Reading a nanobody interface on a fungal TUDOR domain protein

The target is a hypervirulence associated TUDOR domain-containing protein from Xylariales, possibly just one domain of it. The binder, a 117-residue nanobody, starts out against a patch of strands and loops.

Target sequence: MPYQDSKVVFLPNSDRPTVRKYPDEPKFRPNDDVYIQSTGTTERRGPYVVLSVNNKRYTLGDANGQPIQNGQAFEEKDLVLKDPFE

Starting nanobody: QVQLQESGGGLVQPGGSLRLSCAASGSIDSFNIMGWYRQAPGKQREPVAISRSSGTTHYAEPVKGRFTISRDNAQNKVYLQMNSLKPEDTAVYYCWLRQRFGGGDSWGQGTQVTVSS

The predicted pose of the binder on its target:
């Protein structure tokens, strides 16, 4: 059974947990809220919910859970995490 | 549809601890978010901590390092362990649940936490 997801991954040279250190670890998880905002741009679209993650490719959903853009996968570089308290 | 029941509030001395519990019942989707808000007298309700069903947690800045949210997905319960309590933590604490797809937000009736000597 999945154990409580730790938000930390140990660094190869560290005995202390830190935020995501390995490049193959996905930046976002299902049920996260994200905006679509490409690097170097100022416009945000969203927020959308991450429906699924596969190999650092993200399917996003609207407020009804329907995949946006016909289920087109999005890359990490085009997404930013929405602060849940905004 | 969704009903939230809080427990665990009370009166505690500064530096003390309390553990709040909230049980959710009803039709709850797998893409839910549960958490805690609080409202002090004369102030607006503010977020404290949330836990997504995925296990991701978030904390408001005033409580980081002192409060820990956890959840039991099998029973749809969420807990707030409050350590190193301060008088400014005095508030009514509300359990909150958001269903992502068509379900909206649900709120508990609140439980009073009073931190005073």
């Amino acid at each position: 059974m999945p154990y409580q997801d730790s938000k930390v991954v140990f660094l190869p040279n560290s005995d202390r947990p830190t935020v995501r250190k390995y490049p193959d670890e996905p930046k976002f998880r299902p049920n996260d809220d994200v905006y679509i905002q490409s690097t170097g741009t100022t416009e945000r679209r969203g927020p959308y919910v991450v429906l699924s993650v596969n190999n650092k490719r993200y399917t996003l959903g609207d407020a009804n859970g329907q995949p946006i853009q016909n289920g087109q996968a999005f890359e990490e570089k085009d997404l930013v995490l929405k602060d849940p308290f905004e | 549809q969704v009903q939230l029941q809080e427990s665990g509030g009370g009166l505690v001395q500064p530096g003390g601890s309390l553990r709040l519990s909230c049980a959710a019942s009803g039709s709850i989707d797998s893409f839910n978010i549960m958490g805690w808000y609080r409202q002090a007298p004369g102030k607006q309700r503010e977020p404290v901590a949330i836990s997504r069903s995925s296990g991701t947690t978030h904390y408001a800045e005033p409580v980081k390092g002192r409060f820990t949210i956890s959840r039991d997905n099998a029973q749809n319960k969420v807990y707030l362990q409050m350590n190193s309590l301060k008088p400014e933590d005095t508030a009514v604490y509300y359990c909150w649940l958001r269903q992502r797809f068509g379900g909206g937000d649900s709120w508990g009736q609140g439980t009073q936490v009073t931190v005073s000597s």

That patch includes the target's polar N31 and acidic D33, with hydrophobic surfaces at V49/L51 and P84/F85. Numbering runs sequentially along each chain, without an antibody scheme. All structures and binding outcomes here are computed estimates, and none has been measured. Each round makes changes to the nanobody and compares the result with the reference, the best design so far.

1. I50L/F101E alters CDR2's I50, which rests on target P84 and F85, and CDR3's F101, which covers target V49, N64 and G65. Which way would binding move? Downward, by prediction, and no reliable placement emerges. A charge may suit the V49 surface poorly, though the leucine could also be responsible.

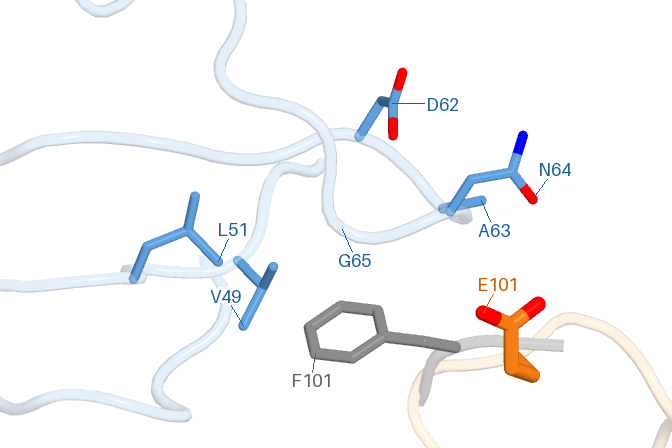
F101E is overlaid on the reference pose near target V49, N64 and G65, with the old side chain gray, the new one orange and target residues blue. Here and below, any dashes link polar atoms that lie close in one sampled model; the description keeps to bonds found in a majority of the models.

2. S54D replaces a CDR2 serine that hydrogen-bonds to the backbone of target P30. Does the variant outperform the reference? No, it is predicted to underperform, and its position is uncertain. Aspartate cannot donate a side-chain hydrogen bond, and its charge may be unwelcome near target D32 and D33.

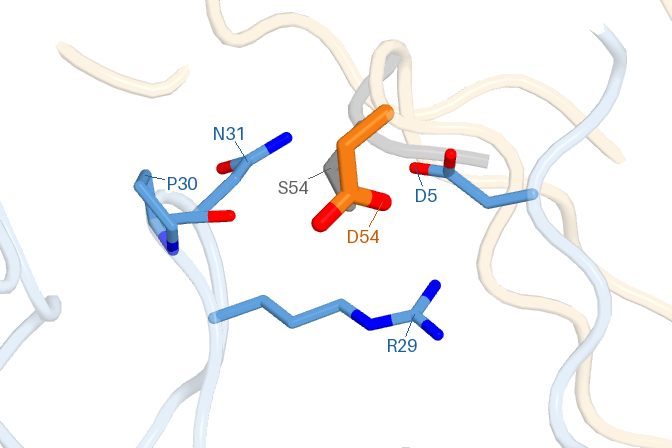
S54D is overlaid on the reference pose beside target R29, P30 and N31.

3. G102F enlarges a CDR3 glycine that only grazes target A63. Is this likely to harm binding? No, it is predicted to be neutral. The ring finds no lasting partner, so it probably adds no buried surface.

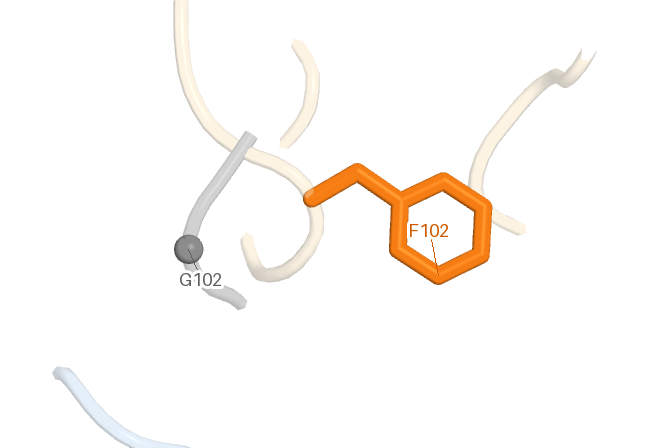
G102F is shown with no target residue near enough to draw.

4. S54N puts an amide in place of the serine bonded to target P30. Is it worth making? Not for binding, where little difference is expected. The nanobody repositions, and N54 keeps the P30 bond while adding one to target D32. A neutral donor seems to fit better than aspartate, but an extra bond need not bring a gain.

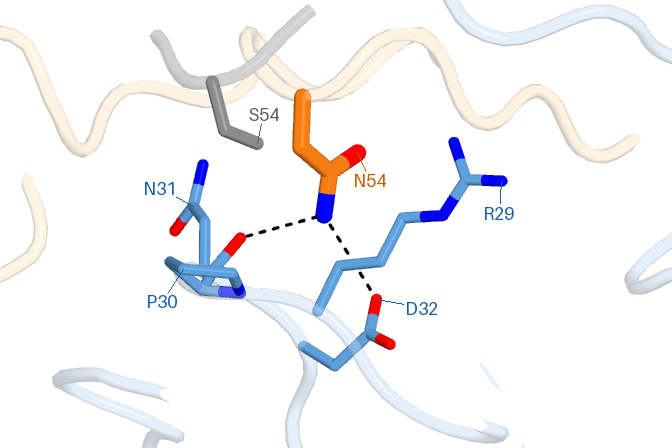
S54N is shown with target P30, N31 and D32.

5. F31Y/F101I changes CDR1's F31, lying against target N31, V49 and L51, and F101, which shares V49. In what direction would binding go? The prediction is downward, with no dependable pose. The added hydroxyl or the lost ring could disturb this shared patch, and the pair cannot tell us which.

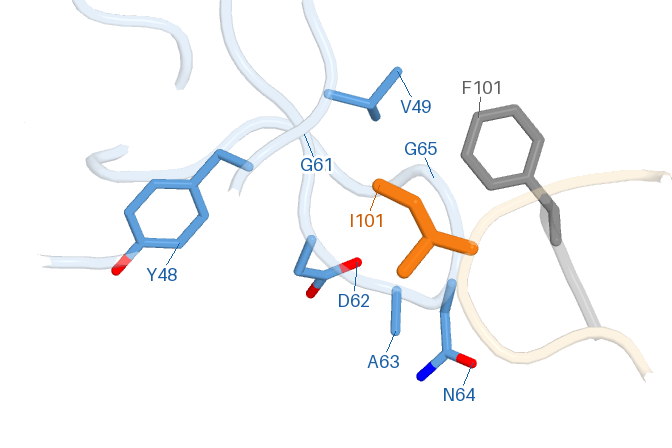
F101I is overlaid on the reference pose near target V49, N64 and G65.

6. T57L/Q99N changes a CDR2 and a CDR3 residue, neither in regular contact with the target. Does it beat the reference? Yes, it is predicted to bind better and becomes the reference. Neither new side chain makes consistent contact, but binder T56 now meets target D32 and binder A60 meets target F85. The benefit may be indirect and cannot be assigned to either change.

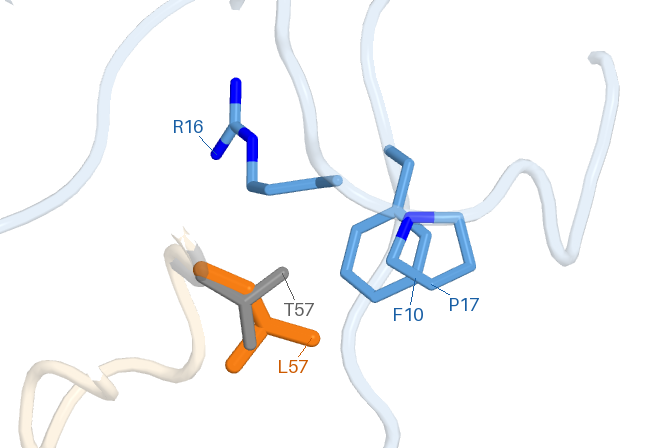
T57L is shown near target F10, R16 and P17, with the old binder overlaid on the new pose.

7. H58D replaces a CDR2 histidine lying against target L81, P84 and F85. Is harm to binding likely? No, a benefit is predicted, and the change is carried forward. D58 retains P84 and F85 and forms a salt bridge with target R16. Binder G55 and L57 now reach target S14 and N13, respectively, while binder T56 releases target D32. The acid probably secures this target loop and may offset the repulsion from binder R52, now close to R16.

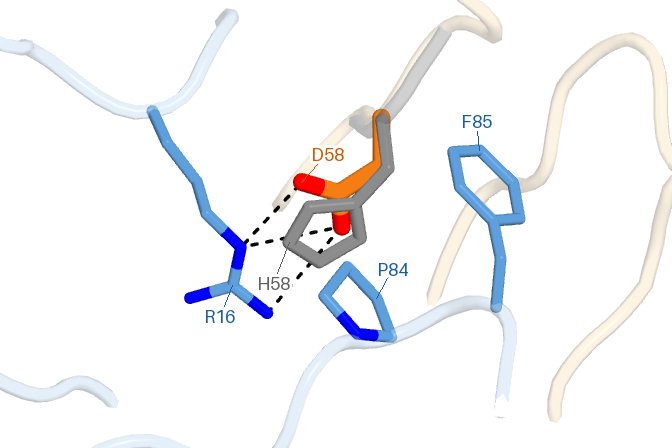
H58D is shown with target R16, P84 and F85, with the old binder overlaid on the new pose.

8. I50M/R52Y replaces I50, against target P84 and F85, and CDR2's R52, which bonds to target N31's backbone and pairs with D33. Is it worth trying? Probably not: predicted binding falls sharply, and no convincing complex forms. Losing the salt bridge may outweigh any relief of repulsion from target R16, though methionine may contribute.

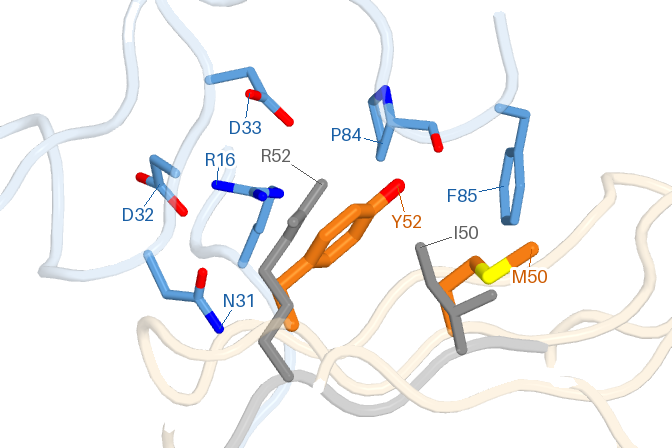
I50M/R52Y is overlaid on the reference pose near target N31, D33, P84 and F85.

9. L57I/R100F alters L57, now against target N13 and S14, and CDR3's R100, which bonds to target N31, pairs with D33 and leans on V49. Where would binding move? Far downward in the model, which cannot settle on a pose. Phenylalanine cannot replace arginine's polar bonds, a plausible cause, although isoleucine is not tested alone.

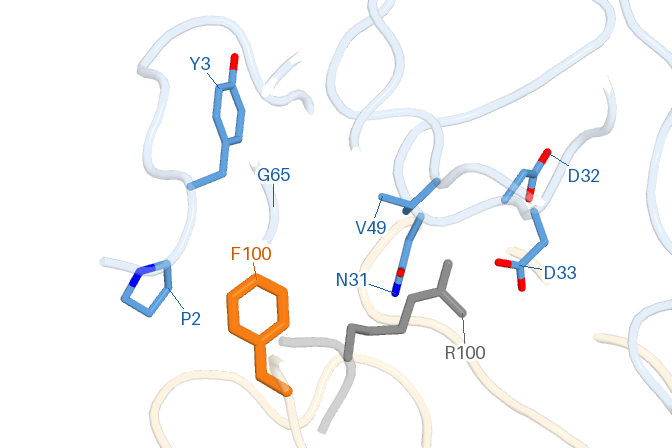
R100F is overlaid on the reference pose near target N31, D33 and V49.

10. S54N/Y59F changes two CDR2 residues: S54, now bonded to the backbones of target L11 and P30, and Y59, beside target D15. Does this outperform the reference? No, predicted binding is far weaker. In a shifted pose, N54 keeps P30 but loses L11, F59 only brushes target F85, and binder G55 loses its bond to target S14. The asparagine tolerated in round 4 may no longer fit, or the tyrosine hydroxyl may matter.

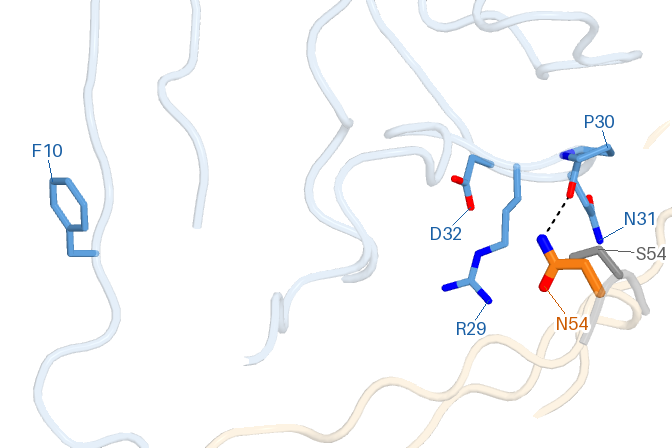
S54N is shown with target F10, P30 and N31.

11. N32S/D58S replaces CDR1's N32, whose backbone bonds to target N31, and D58, the partner of target R16. Is it likely to hurt? Yes, a large loss is predicted, with no trustworthy placement. Serine cannot make the salt bridge, which fits round 7, but N32S may also unsettle CDR1.

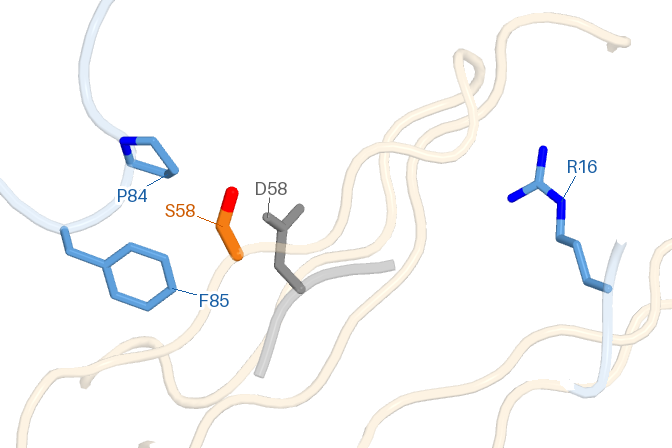
D58S is shown with target R16, P84 and F85.

12. L57Y/R100I changes the leucine against target N13 and S14 and the arginine engaging target N31, D33 and V49. Is the pair worthwhile? Probably not, since binding is expected to drop steeply and the pose is unresolved. As in round 9, a hydrophobe at 100 cannot pair with D33, but position 57 again changes alongside it.

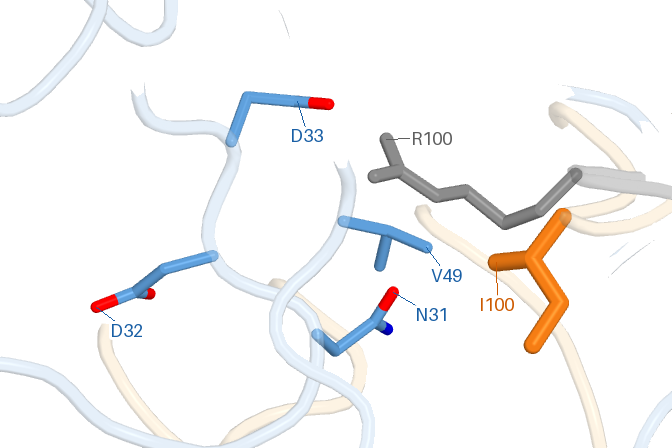
R100I is overlaid on the reference pose near target N31, D33 and V49.

13. S53G/G55S changes CDR2's S53, hydrogen-bonded to target N31, and G55, bonded backbone to backbone with target S14. Which way does binding go? Down, according to the prediction. The nanobody moves, G53 loses its contact, and S55 merely skims target R29. A new salt bridge from binder K64 to target D15 does not make up the loss. The turn may need a polar side chain at 53, glycine's flexibility at 55, or both.

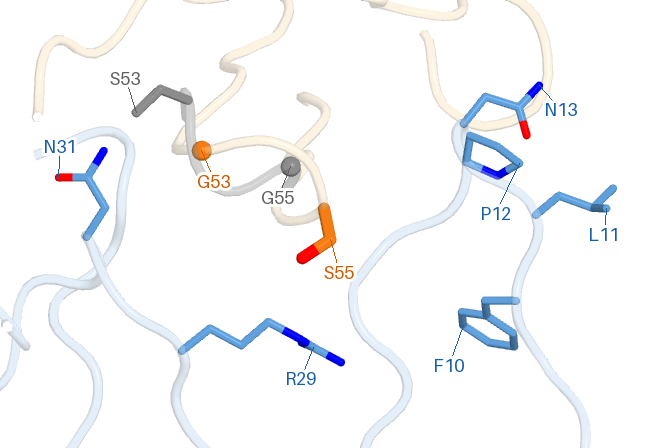
S53G/G55S is shown with target N13, R29 and N31.

14. S53N/R98L replaces the serine bonded to target N31 and a CDR3 arginine with no persistent contact. Does it outdo the reference? Yes, stronger binding is predicted, and both changes are kept. N53 preserves the N31 bond and L98 stays off the interface. Binder R100 regains a bond to target N31's backbone, while binder I50 leaves target P84. A better arrangement around N31 is plausible, but neither change can be credited alone.

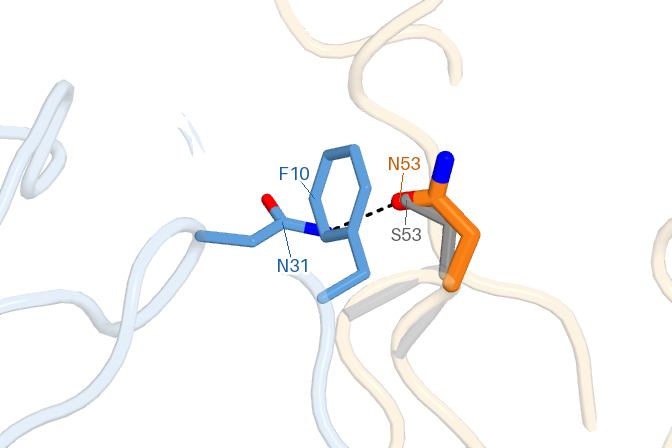
S53N is shown with target F10 and N31.

15. T56V/L57Y alters CDR2's T56, which touches target R16 and hydrogen-bonds to R29, and L57, against target N13 and S14. Is this likely to be harmful? Yes, severely so in the prediction. V56 touches R29 without bonding, Y57 hardly reaches target D15, and the displaced binder loses the bonds made by N53 and S54. The missing hydroxyl or the bulky ring may dislodge CDR2.

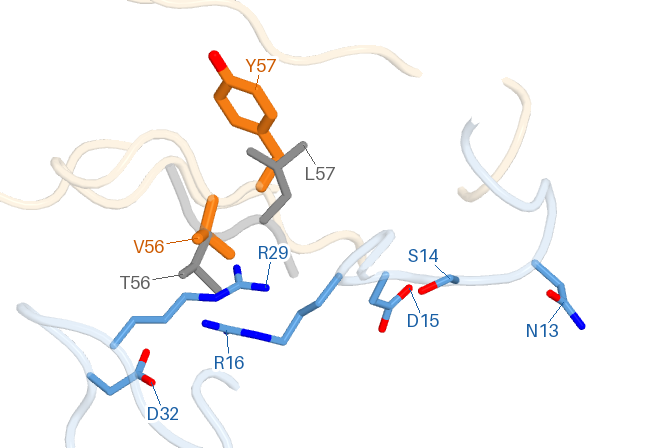
T56V/L57Y is shown with target N13, S14, D15, R16 and R29.

16. F101Y adds a hydroxyl to the ring covering target V49, N64 and G65. Is it worth having? Probably not; predicted binding falls a long way, and no credible pose remains. Together with rounds 1 and 5, this suggests a site particular about both shape and polarity.

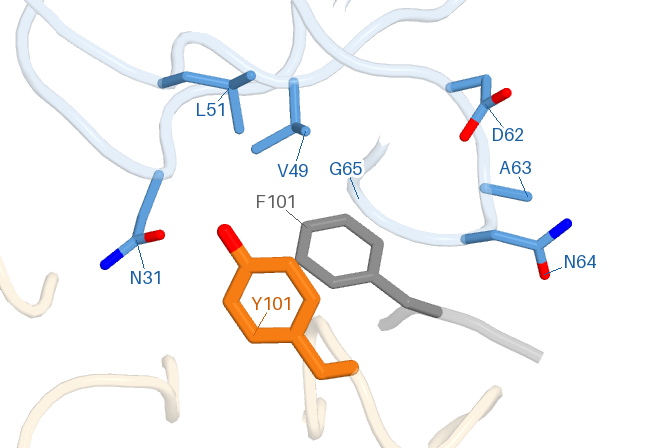
F101Y is shown with target V49, N64 and G65.

17. G55Q gives a side chain to the glycine bonded to target S14's backbone. How would binding respond? It is predicted to fall steeply. Q55 bonds to target R29 instead, the nanobody reorients, and binder N53 and R52 lose or rearrange their contacts with target N31. As round 13 hints, the turn probably depends on glycine's small size or backbone freedom.

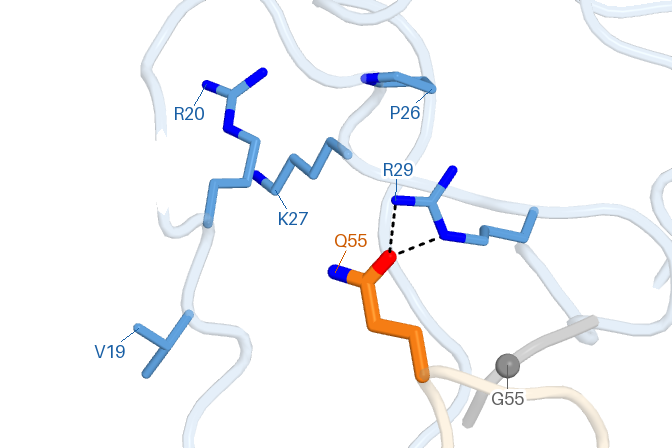
G55Q is shown near target K27 and R29, with the old binder overlaid on the new pose.

18. R52Y/S54A replaces the arginine engaging target N31 and D33 and the serine contacting target F10, L11 and P30. Does it surpass the reference? No, it is expected to bind far worse, and its placement is unclear. Both variants carrying R52Y lose the charge that pairs with D33, though here the missing serine hydroxyl may also count.

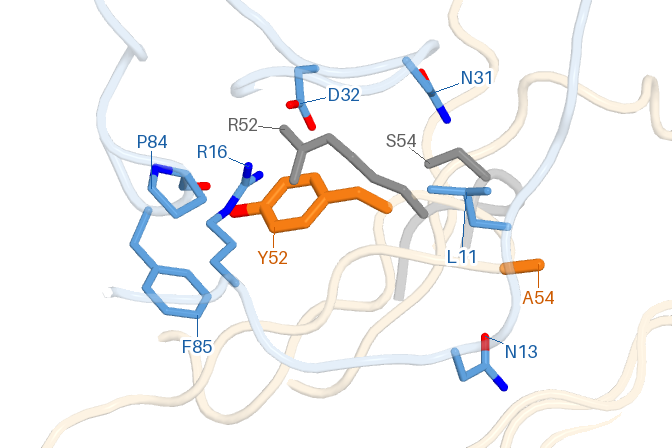
R52Y/S54A is overlaid on the reference pose near target L11, R16 and N31.

19. L57E puts an acid in place of the leucine against target N13 and S14. Is binding likely to suffer? Yes, a large decline is predicted, with no well-defined pose. Glutamate may be repelled by nearby target D15 and lacks leucine's nonpolar tip.

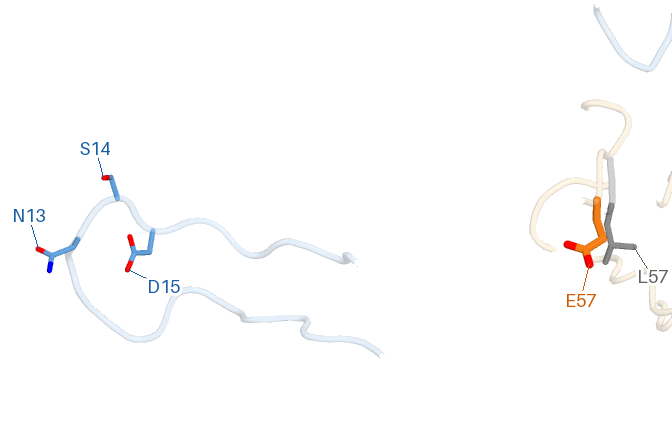
L57E is shown with target N13, S14 and D15.

The best design is the reference from round 14, carrying S53N/T57L/H58D/R98L/Q99N. It is predicted to bind far better than the start, with moderate confidence in the modelled interface.

Final nanobody: QVQLQESGGGLVQPGGSLRLSCAASGSIDSFNIMGWYRQAPGKQREPVAISRNSGTLDYAEPVKGRFTISRDNAQNKVYLQMNSLKPEDTAVYYCWLLNRFGGGDSWGQGTQVTVSS

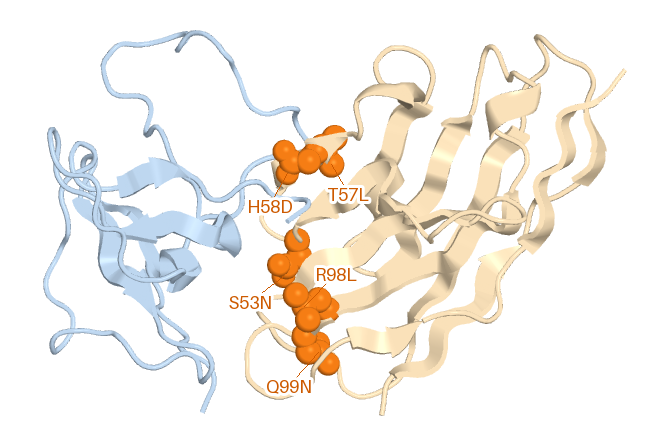
The final complex shows the target in pale blue, the binder in pale orange and the changed side chains as orange spheres.

The predictions favor a binder that surrounds target N31 with hydrogen bonds, here from N32, R52, N53 and R100, and answers target D33 with arginines at 52 and 100. They favor phenylalanines at binder 31 and 101 over target V49, with binder P47 and I50 against target F85. The target's L11 to R16 loop suits a CDR2 with small, polar S54, glycine at 55, threonine at 56, leucine at 57 and, most clearly, aspartate at 58 facing R16.

Single changes argue against acids at binder 54 or 57, glutamine at 55 and even an added hydroxyl at 101. Replacing arginine 52 or 100 with an uncharged residue also looks costly, though that evidence comes only from paired changes.